The surface that the binder covers on dephospho-CoA kinase from Porphyromonas comprises a glycine-rich loop with the helix that follows it, an arginine-rich helical segment, and a loop near the C-terminus. The binder is an 82-residue miniprotein with three helices. All structures and outcomes described here are model predictions, and none comes from an experiment.

Target sequence: MKPRVIGVCGLIGSGKSVVMRYFAHLGYPVYDCDDVAKEMYYIPRVRTQIAELIGLDPIDTEGRLRKTELSNALSSSLDIKTRLETIIHSALLEDFDHWCKAFSGSEVVFMESAILFSSKFNERCDVTIAVDAPEEMRRERVIRRDGDKDSQRFERVKVLQMKEAELIKHADIHIMNDNKCSIIKQLEAVSRSVFDQSIEA

Starting binder sequence: MTREELFELFRERSDELVRRLANGDLDDDDDADAAQVLLLDFVLIGRGRYGIDVRSPEFRADLRELARILYGDPNYNTEIFY

Backbone model:
Amino acid sequence: MKPRVIGVCGLIGSGKSVVMRYFAHLGYPVYDCDDVAKEMYYIPRVRTQIAELIGLDPIDTEGRLRKTELSNALSSSLDIKTRLETIIHSALLEDFDHWCKAFSGSEVVFMESAILFSSKFNERCDVTIAVDAPEEMRRERVIRRDGDKDSQRFERVKVLQMKEAELIKHADIHIMNDNKCSIIKQLEAVSRSVFDQSIEA
Amino acid sequence: MTREELFELFRERSDELVRRLANGDLDDDDDADAAQVLLLDFVLIGRGRYGIDVRSPEFRADLRELARILYGDPNYNTEIFY
Repeated sequence: MKPRVIGVCGLIGSGKSVVMRYFAHLGYPVYDCDDVAKEMYYIPRVRTQIAELIGLDPIDTEGRLRKTELSNALSSSLDIKTRLETIIHSALLEDFDHWCKAFSGSEVVFMESAILFSSKFNERCDVTIAVDAPEEMRRERVIRRDGDKDSQRFERVKVLQMKEAELIKHADIHIMNDNKCSIIKQLEAVSRSVFDQSIEA
Repeated sequence: MTREELFELFRERSDELVRRLANGDLDDDDDADAAQVLLLDFVLIGRGRYGIDVRSPEFRADLRELARILYGDPNYNTEIFY
């Protein structure tokens, strides 16, 4: 039996990891697409495909991801970016499908992605949850983390997320993380809604 | 754990997170939400694992102190975790 998949998304600084942590505390399996994507480079077939695409091994001699070189390759050509993302996302979704089989005894699993909709990972999800927050609050959260080391990261990522920002409006459920509304009460209401919907439905 | 023991553990975790932020050592930390995650964990672990009365005035005061350490803002609204 295949578990229901709940997708959780949110723009930079919205607090989607807070929502994921809540469900992890309840004992539900959680799959962080952003973290797992980094692991896909180490699969031999994927590693070879990426090396052929960008002209160098994405893994250094110490076994670490060549982040600078990958970033340069991604920014140098839209074609390379698109093809690299296709390779990584395809591998990730295969890994996700295998991961789900390991949890065939669970009624529900959670998938977290910053690009849930623009990647079309939402097509794997039975229900989608967007974690929203006011833009200025998200900016303040990110600047507090990044400080002087990358003071422009929020603005840079905001441009990169423009497509996701429009698509996220179509999520089934919206949670407001605005330091005013209780996040716990909202998550309790979501739990009742999600789990009251029969798995036979 | 008692409330006091849990608070001291999370005070140490909060101080470490603040130190890592100041040093720029959070490249592996997944986002700007690490502070909210710590506050959430304090409440949920306290309630669920240790049966602590997380609504008591003493626990609320502990939660506000953790938020003050993490955010430097005595007015951070910790009631969002209830």

In the starting design, the binder's second helix supplies most of the interface. Its acidic beginning lies near target Gly15 and Arg145, and its later turns follow target Val18, Arg21, Tyr22 and His25. The third helix reaches target Arg144, while the binder's tail runs along target Asn179 to Ile184. Each mutant is made from, and compared with, the baseline, meaning the best design up to that point.

## Mutant 1: Tyr71Glu

Tyr71Glu, in the binder's third helix, leaves predicted affinity about the same. The tyrosine rests against target Arg144, whereas glutamate forms salt bridges with Arg144 and Arg145. A backbone hydrogen bond to Arg144 also shifts from binder Leu70 to Glu71. The charge pairing may only repay the lost ring contact and the cost of stripping water from a carboxylate. The starting design remains the baseline.

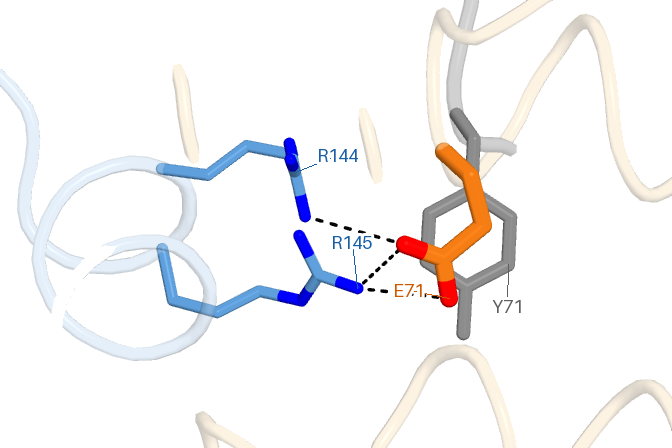
Tyr71Glu beside target Arg144 and Arg145, with the old side chain in gray, the new one in orange and target residues in blue. These views use one predicted model apiece and draw its polar contacts as dashes; the text goes by what most predictions agree on, which may be fewer bonds.

## Mutant 2: Gln36Leu

Gln36Leu, in the second helix, is predicted to weaken binding. Leucine preserves the contact with target Val18 but cannot reproduce the hydrogen bond that glutamine makes to target Asn177. This suggests that the site needs a polar tip as well as a nonpolar stem, and glutamine stays.

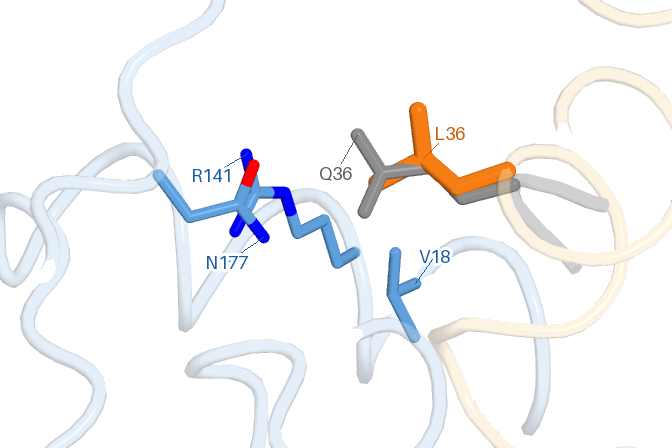
Gln36Leu with target Val18, Arg141 and Asn177.

## Mutant 3: Tyr71Phe

Tyr71Phe, in the third helix, is expected to enhance affinity. Both rings lie against target Arg144, so the contacts do not explain the gain. One possibility is that the tyrosine hydroxyl gives up water at the interface without finding a partner. This mutant becomes the baseline.

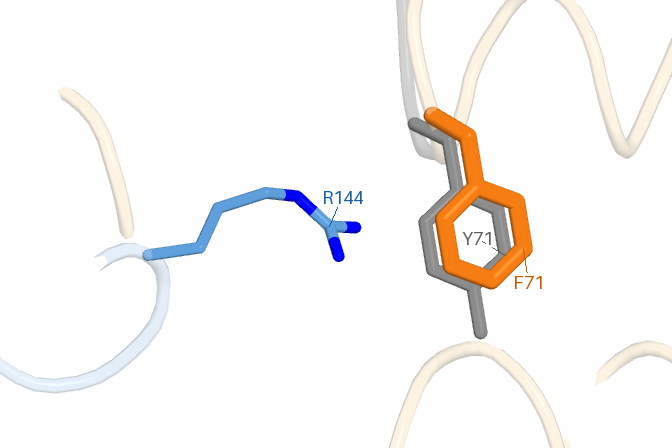
Tyr71Phe next to target Arg144.

## Mutant 4: Leu9Ile, Asp28Ser, Asp33Asn

The combination of Leu9Ile, Asp28Ser and Asp33Asn ranks level with the baseline. Position 9, in the first helix, has no lasting contact with the target in either form. In the loop after that helix, Ser28 gives up the aspartate's salt bridge to target Lys67. In the second helix, Asn33 retains the hydrogen bond to the backbone of target Gly15 but no longer rests on Ser17. That bond evidently does not require a charge. None of these replacements is kept.

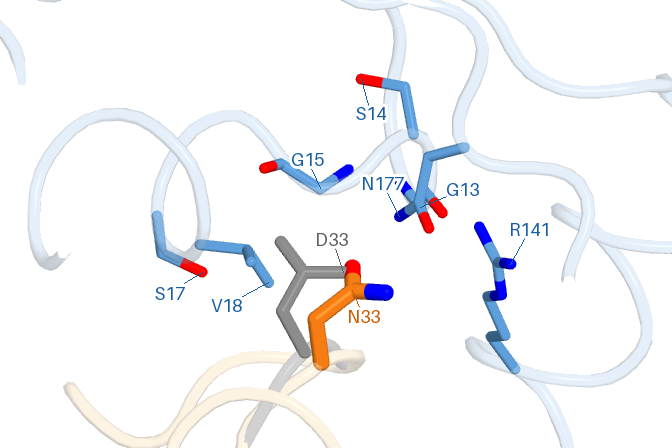
Asp33Asn among target residues including Gly15, Ser17 and Val18.

## Mutant 5: Gly24Glu, Ala32Gln, Ile80Glu

Together, Gly24Glu, Ala32Gln and Ile80Glu make no appreciable difference to predicted binding. Loop position 24 stays peripheral, and Gln32 in the second helix touches target Val142 but loses the alanine's contact with Arg141. In the tail, Glu80 exchanges packing against target Lys180, Cys181 and Ile183 for hydrogen bonds to Asn179 and Ser182, with the backbone pairing intact. Binder Asp30 and Asp33 also gain hydrogen bonds to target Ser17, so polar gains may offset lost packing. The baseline is unchanged.

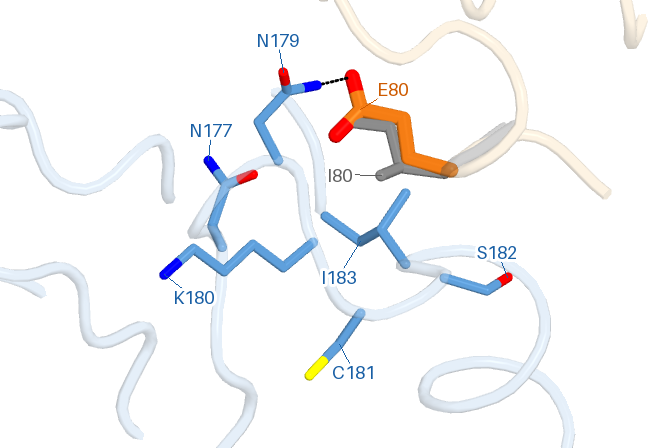
Ile80Glu beside target Asn177 and Asn179 to Ile183.

## Mutant 6: Leu21Tyr, Asp25Glu, Asp28Ser

With Leu21Tyr, Asp25Glu and Asp28Ser, the design is predicted to bind more tightly. Leucine in the first helix reaches only target Arg145, while the larger tyrosine spans Arg144 as well. In the adjoining loop, Glu25 makes no persistent contact, and Ser28 trades the salt bridge to target Lys67 for a backbone hydrogen bond to Arg145. Binder Asp31 also settles against Arg145, and Asp30 and Asp33 gain hydrogen bonds to target Ser17.

A closer fit around the arginines is a plausible cause, although no single replacement can take the credit. All three join Phe71 in the baseline.

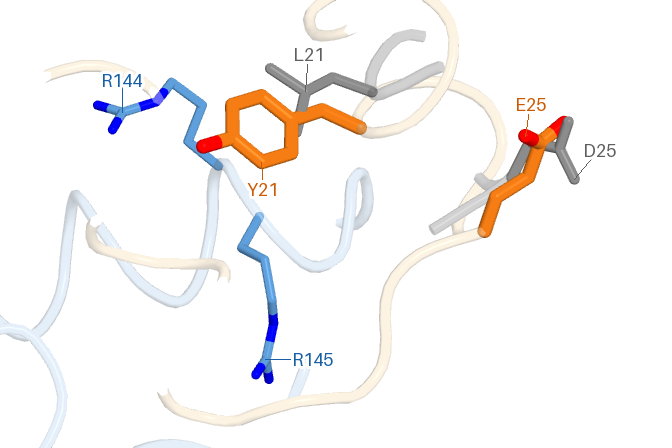
Leu21Tyr and Asp25Glu with target Arg144 and Arg145.

## Mutant 7: Asp27Asn, Glu79Gln, Ile80Leu

The mutant carrying Asp27Asn, Glu79Gln and Ile80Leu ranks far worse. Loop residue 27 loses its backbone hydrogen bond to target Arg153, while position 79 remains marginal. Leu80 still meets target Asn179 and Lys180, but loses the isoleucine's packing against Cys181 to Ile183 and its backbone pairing with Ile184. Binder Tyr76 also parts from Asn179. The altered branching may unseat the tail, though the loss at position 27 could contribute too. The set is discarded.

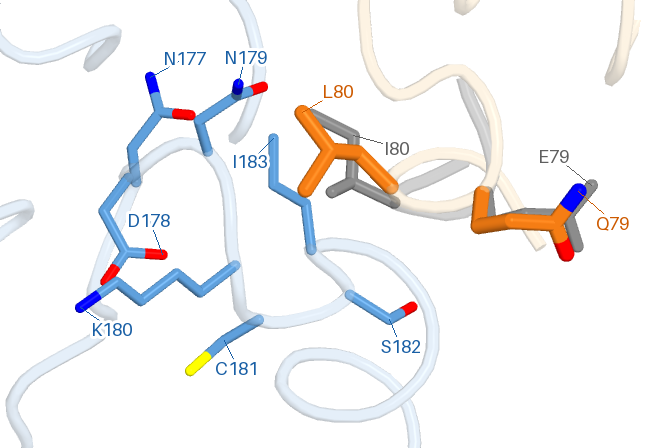
Ile80Leu and Glu79Gln along target Asn177 to Ile183.

## Mutant 8: Gln36Arg

Gln36Arg is expected to reduce affinity sharply. The contacts with target Val18 and Asn177 disappear, and the new positive charge sits against target Arg141. Nearby in the second helix, Ala32 loses target Val142, and Asp33 loses its hydrogen bond to target Gly15. Repulsion and extra length probably disturb the seating of the helix. The baseline keeps its glutamine.

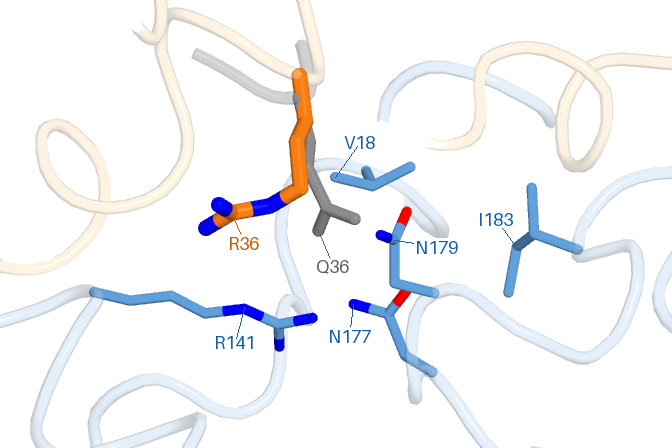
Gln36Arg among target residues including Val18, Arg141 and Asn177.

## Mutant 9: Ser28Gly, Phe71Asp, Tyr82Phe

Ser28Gly, Phe71Asp and Tyr82Phe are jointly disfavored by the calculation. Gly28 lacks the backbone hydrogen bond to target Arg145. Asp71 gains a salt bridge to target Arg144, but that arginine is no longer covered by the rings of binder Phe71 and Tyr21. In the tail, Phe82 gains a backbone hydrogen bond to target Ser182, while Tyr76 leaves target Asn179 and binder Asn77 draws closer to it. Lost aromatic packing may outweigh the polar gains, but the effects cannot be separated. Nothing is carried forward.

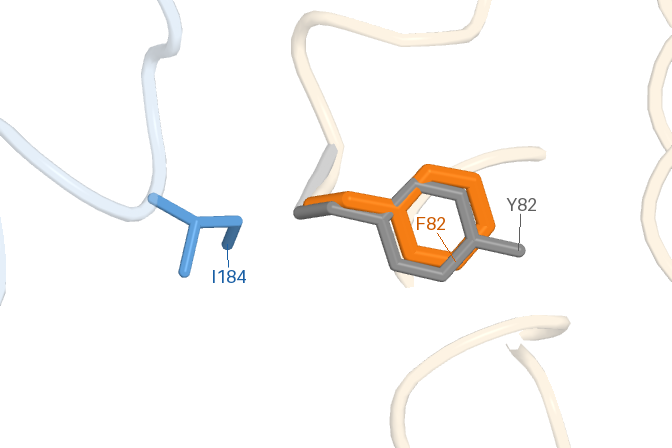
Tyr82Phe near target Ile184.

## Mutant 10: Tyr21Phe

Tyr21Phe, in the first helix, is predicted to bind about as well as the baseline. Without the hydroxyl, the ring remains on target Arg145 but no longer reaches Arg144. That additional contact therefore seems to contribute little, which cautions against using it to explain mutant 6. Tyrosine is retained.

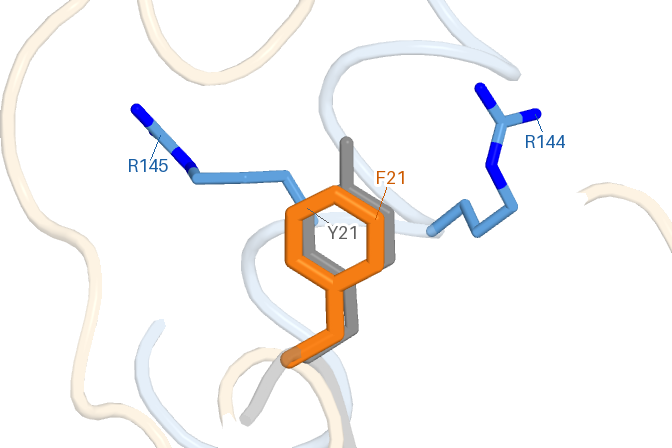
Tyr21Phe beside target Arg144 and Arg145.

## Mutant 11: Gln36Trp

With Gln36Trp, the design is predicted to bind much more weakly. The indole touches target Val18 and Arg141 but makes no hydrogen bond to Asn177. Farther away, binder Tyr21 loses target Arg144, and binder Ile80 loses packing against target Ile183, as though the bulky ring displaces the binder. Leucine, arginine and tryptophan all forfeit the Asn177 bond, and the two largest fare worst, which points to a need for both polarity and modest size. Gln36 stays.

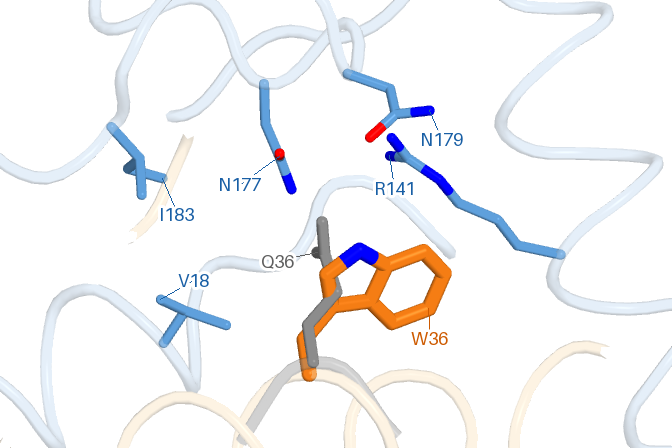
Gln36Trp with target Val18, Arg141, Asn177 and their neighbors.

## Mutant 12: Asp29Glu

Asp29Glu, at the start of the second helix, is essentially neutral in the calculation. Both acids touch target Ile12, but the longer glutamate exchanges salt bridges with target Arg145 and Arg153 for a hydrogen bond to Gln161, and approaches the like charge of target Asp34. Binder Ser28 and Asp31 also lose contacts with Arg145. The contacts do not readily explain why these losses cost so little. Aspartate remains in the baseline.

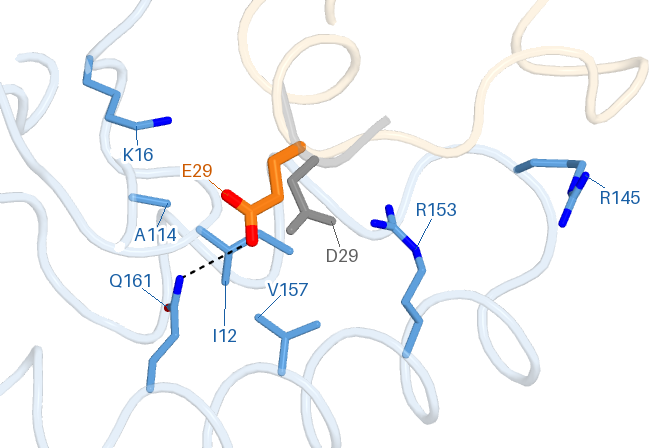
Asp29Glu among target residues including Ile12, Arg145, Arg153 and Gln161.

## Mutant 13: Leu26Met, Asp27Leu, Phe71Ile

Combining Leu26Met, Asp27Leu and Phe71Ile is predicted to weaken binding. In the loop, Met26 only grazes the target, and Leu27 preserves the backbone hydrogen bond to target Arg153. Ile71 still meets target Arg144 and adds a backbone hydrogen bond, while binder Tyr21 loses that arginine. These modest changes give no clear cause, although a branched side chain may suit the flat guanidinium group less well than a ring does. The replacements are not adopted.

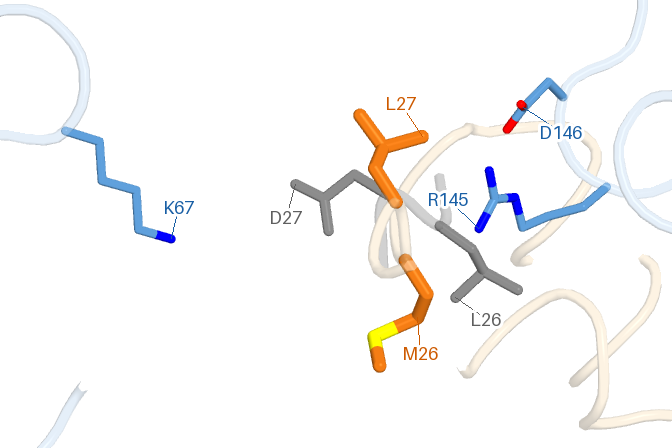
Asp27Leu and Leu26Met with target Lys67, Arg145 and Asp146.

## Mutant 14: Tyr82Thr

Tyr82Thr, at the binder's C-terminus, ranks worse. Tyrosine only brushes target Ser182, Ile184 and Lys185, and threonine skims Ile184 alone. The effect may be indirect, since binder Tyr76 loses its hydrogen bond to target Asn179 as binder Asn77 moves against that residue. The baseline keeps Tyr82.

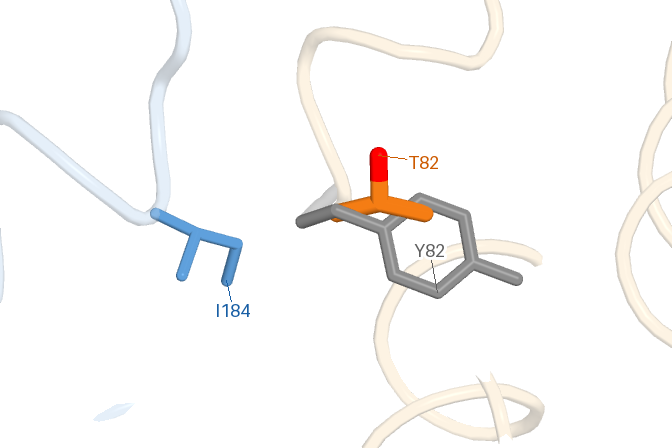
Tyr82Thr near target Ile184.

## Mutant 15: Ile80Pro

Ile80Pro, in the tail, is expected to reduce affinity. Proline maintains contact with target Asn179 to Cys181 and the backbone pairing with Ile183 and Ile184, but lacks the isoleucine's packing against Ser182 and Ile183. Its compact ring probably covers too little of the loop and, unlike glutamate in mutant 5, offers no new hydrogen bond in return. Isoleucine is retained.

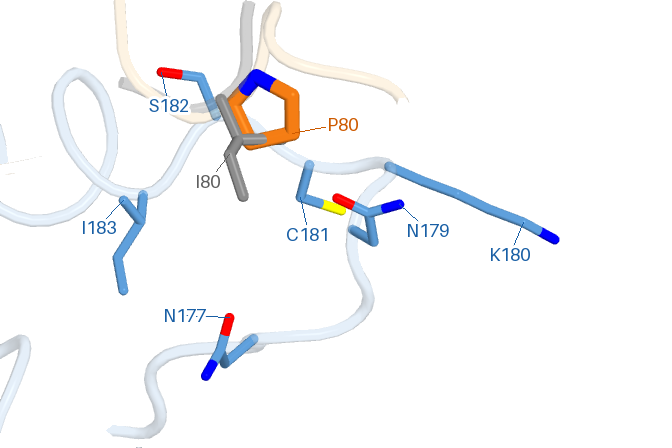
Ile80Pro beside target Asn177 and Asn179 to Ile183.

## Mutant 16: Gly24Arg, Asp29Gln, Asp30Pro

The set of Gly24Arg, Asp29Gln and Asp30Pro is strongly disfavored by the calculation. Arg24 gains a salt bridge to target Asp146, though it lies near the positive Lys149. In the second helix, Gln29 loses the salt bridges to target Arg145 and Arg153, and Pro30 loses the aspartate's bonds to target Lys16 and Ser17. Binder Ser28 and Asp31 also lose contacts with Arg145, and Phe71 leaves target Arg144. Removing acids from this basic surface is a likely cause, but proline may also distort the helix. The baseline stands.

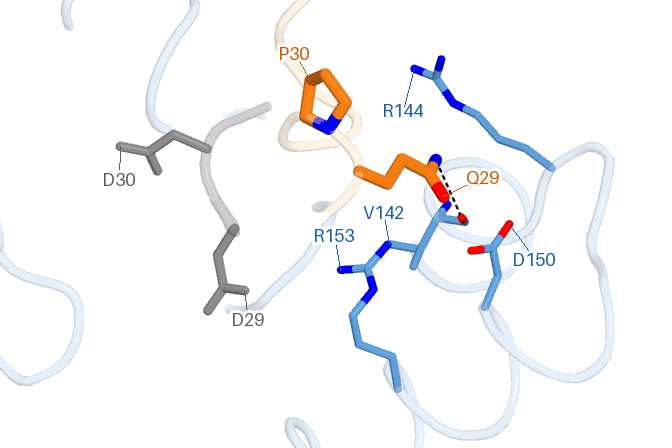
Asp29Gln and Asp30Pro with target Val142, Arg144, Asp150 and Arg153, the old binder being laid onto the new pose.

## The resulting design

The best design overall is mutant 6, which carries Leu21Tyr, Asp25Glu and Asp28Ser together with the earlier Tyr71Phe. It ranks far better than the starting design, and its interface is predicted with confidence.

Final binder sequence: MTREELFELFRERSDELVRRYANGELDSDDDADAAQVLLLDFVLIGRGRYGIDVRSPEFRADLRELARILFGDPNYNTEIFY

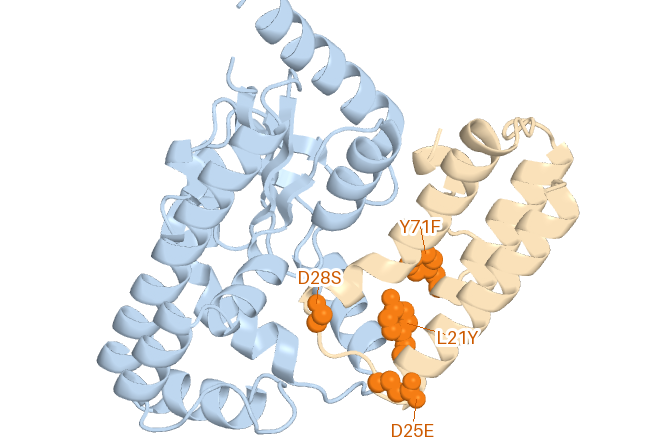
The final complex, with the target in pale blue, the binder in pale orange and side chains that differ from the start as orange spheres.

Against this target, the predictions favor a central helix with an acidic beginning and a largely nonpolar face. Binder Asp29 and Asp30 pair with target Arg145, Arg153 and Lys16, and Asp33 hydrogen-bonds to target Gly15 and Ser17. Binder Val37, Leu40, Leu44 and Ile45 cover the target helix from Ser17 to His25, and Asp41 pairs with target Arg21, although these five positions are untested. The clearest preference is for glutamine at binder position 36, where it meets both Val18 and Asn177 of the target.

On the flanks, the predictions favor phenylalanine at binder position 71 against target Arg144, and accept either tyrosine or phenylalanine at position 21 against target Arg145. The tail is well served by Ile80, with its backbone paired to target Ile183 and Ile184, and by tyrosine at position 82. The calculation argues against hydrophobic, bulky or positive residues at position 36, proline at 80 and threonine at 82. Less certainly, because the evidence comes from combined replacements, it also argues against leucine at 80 and against removing the acids at 29 and 30 together.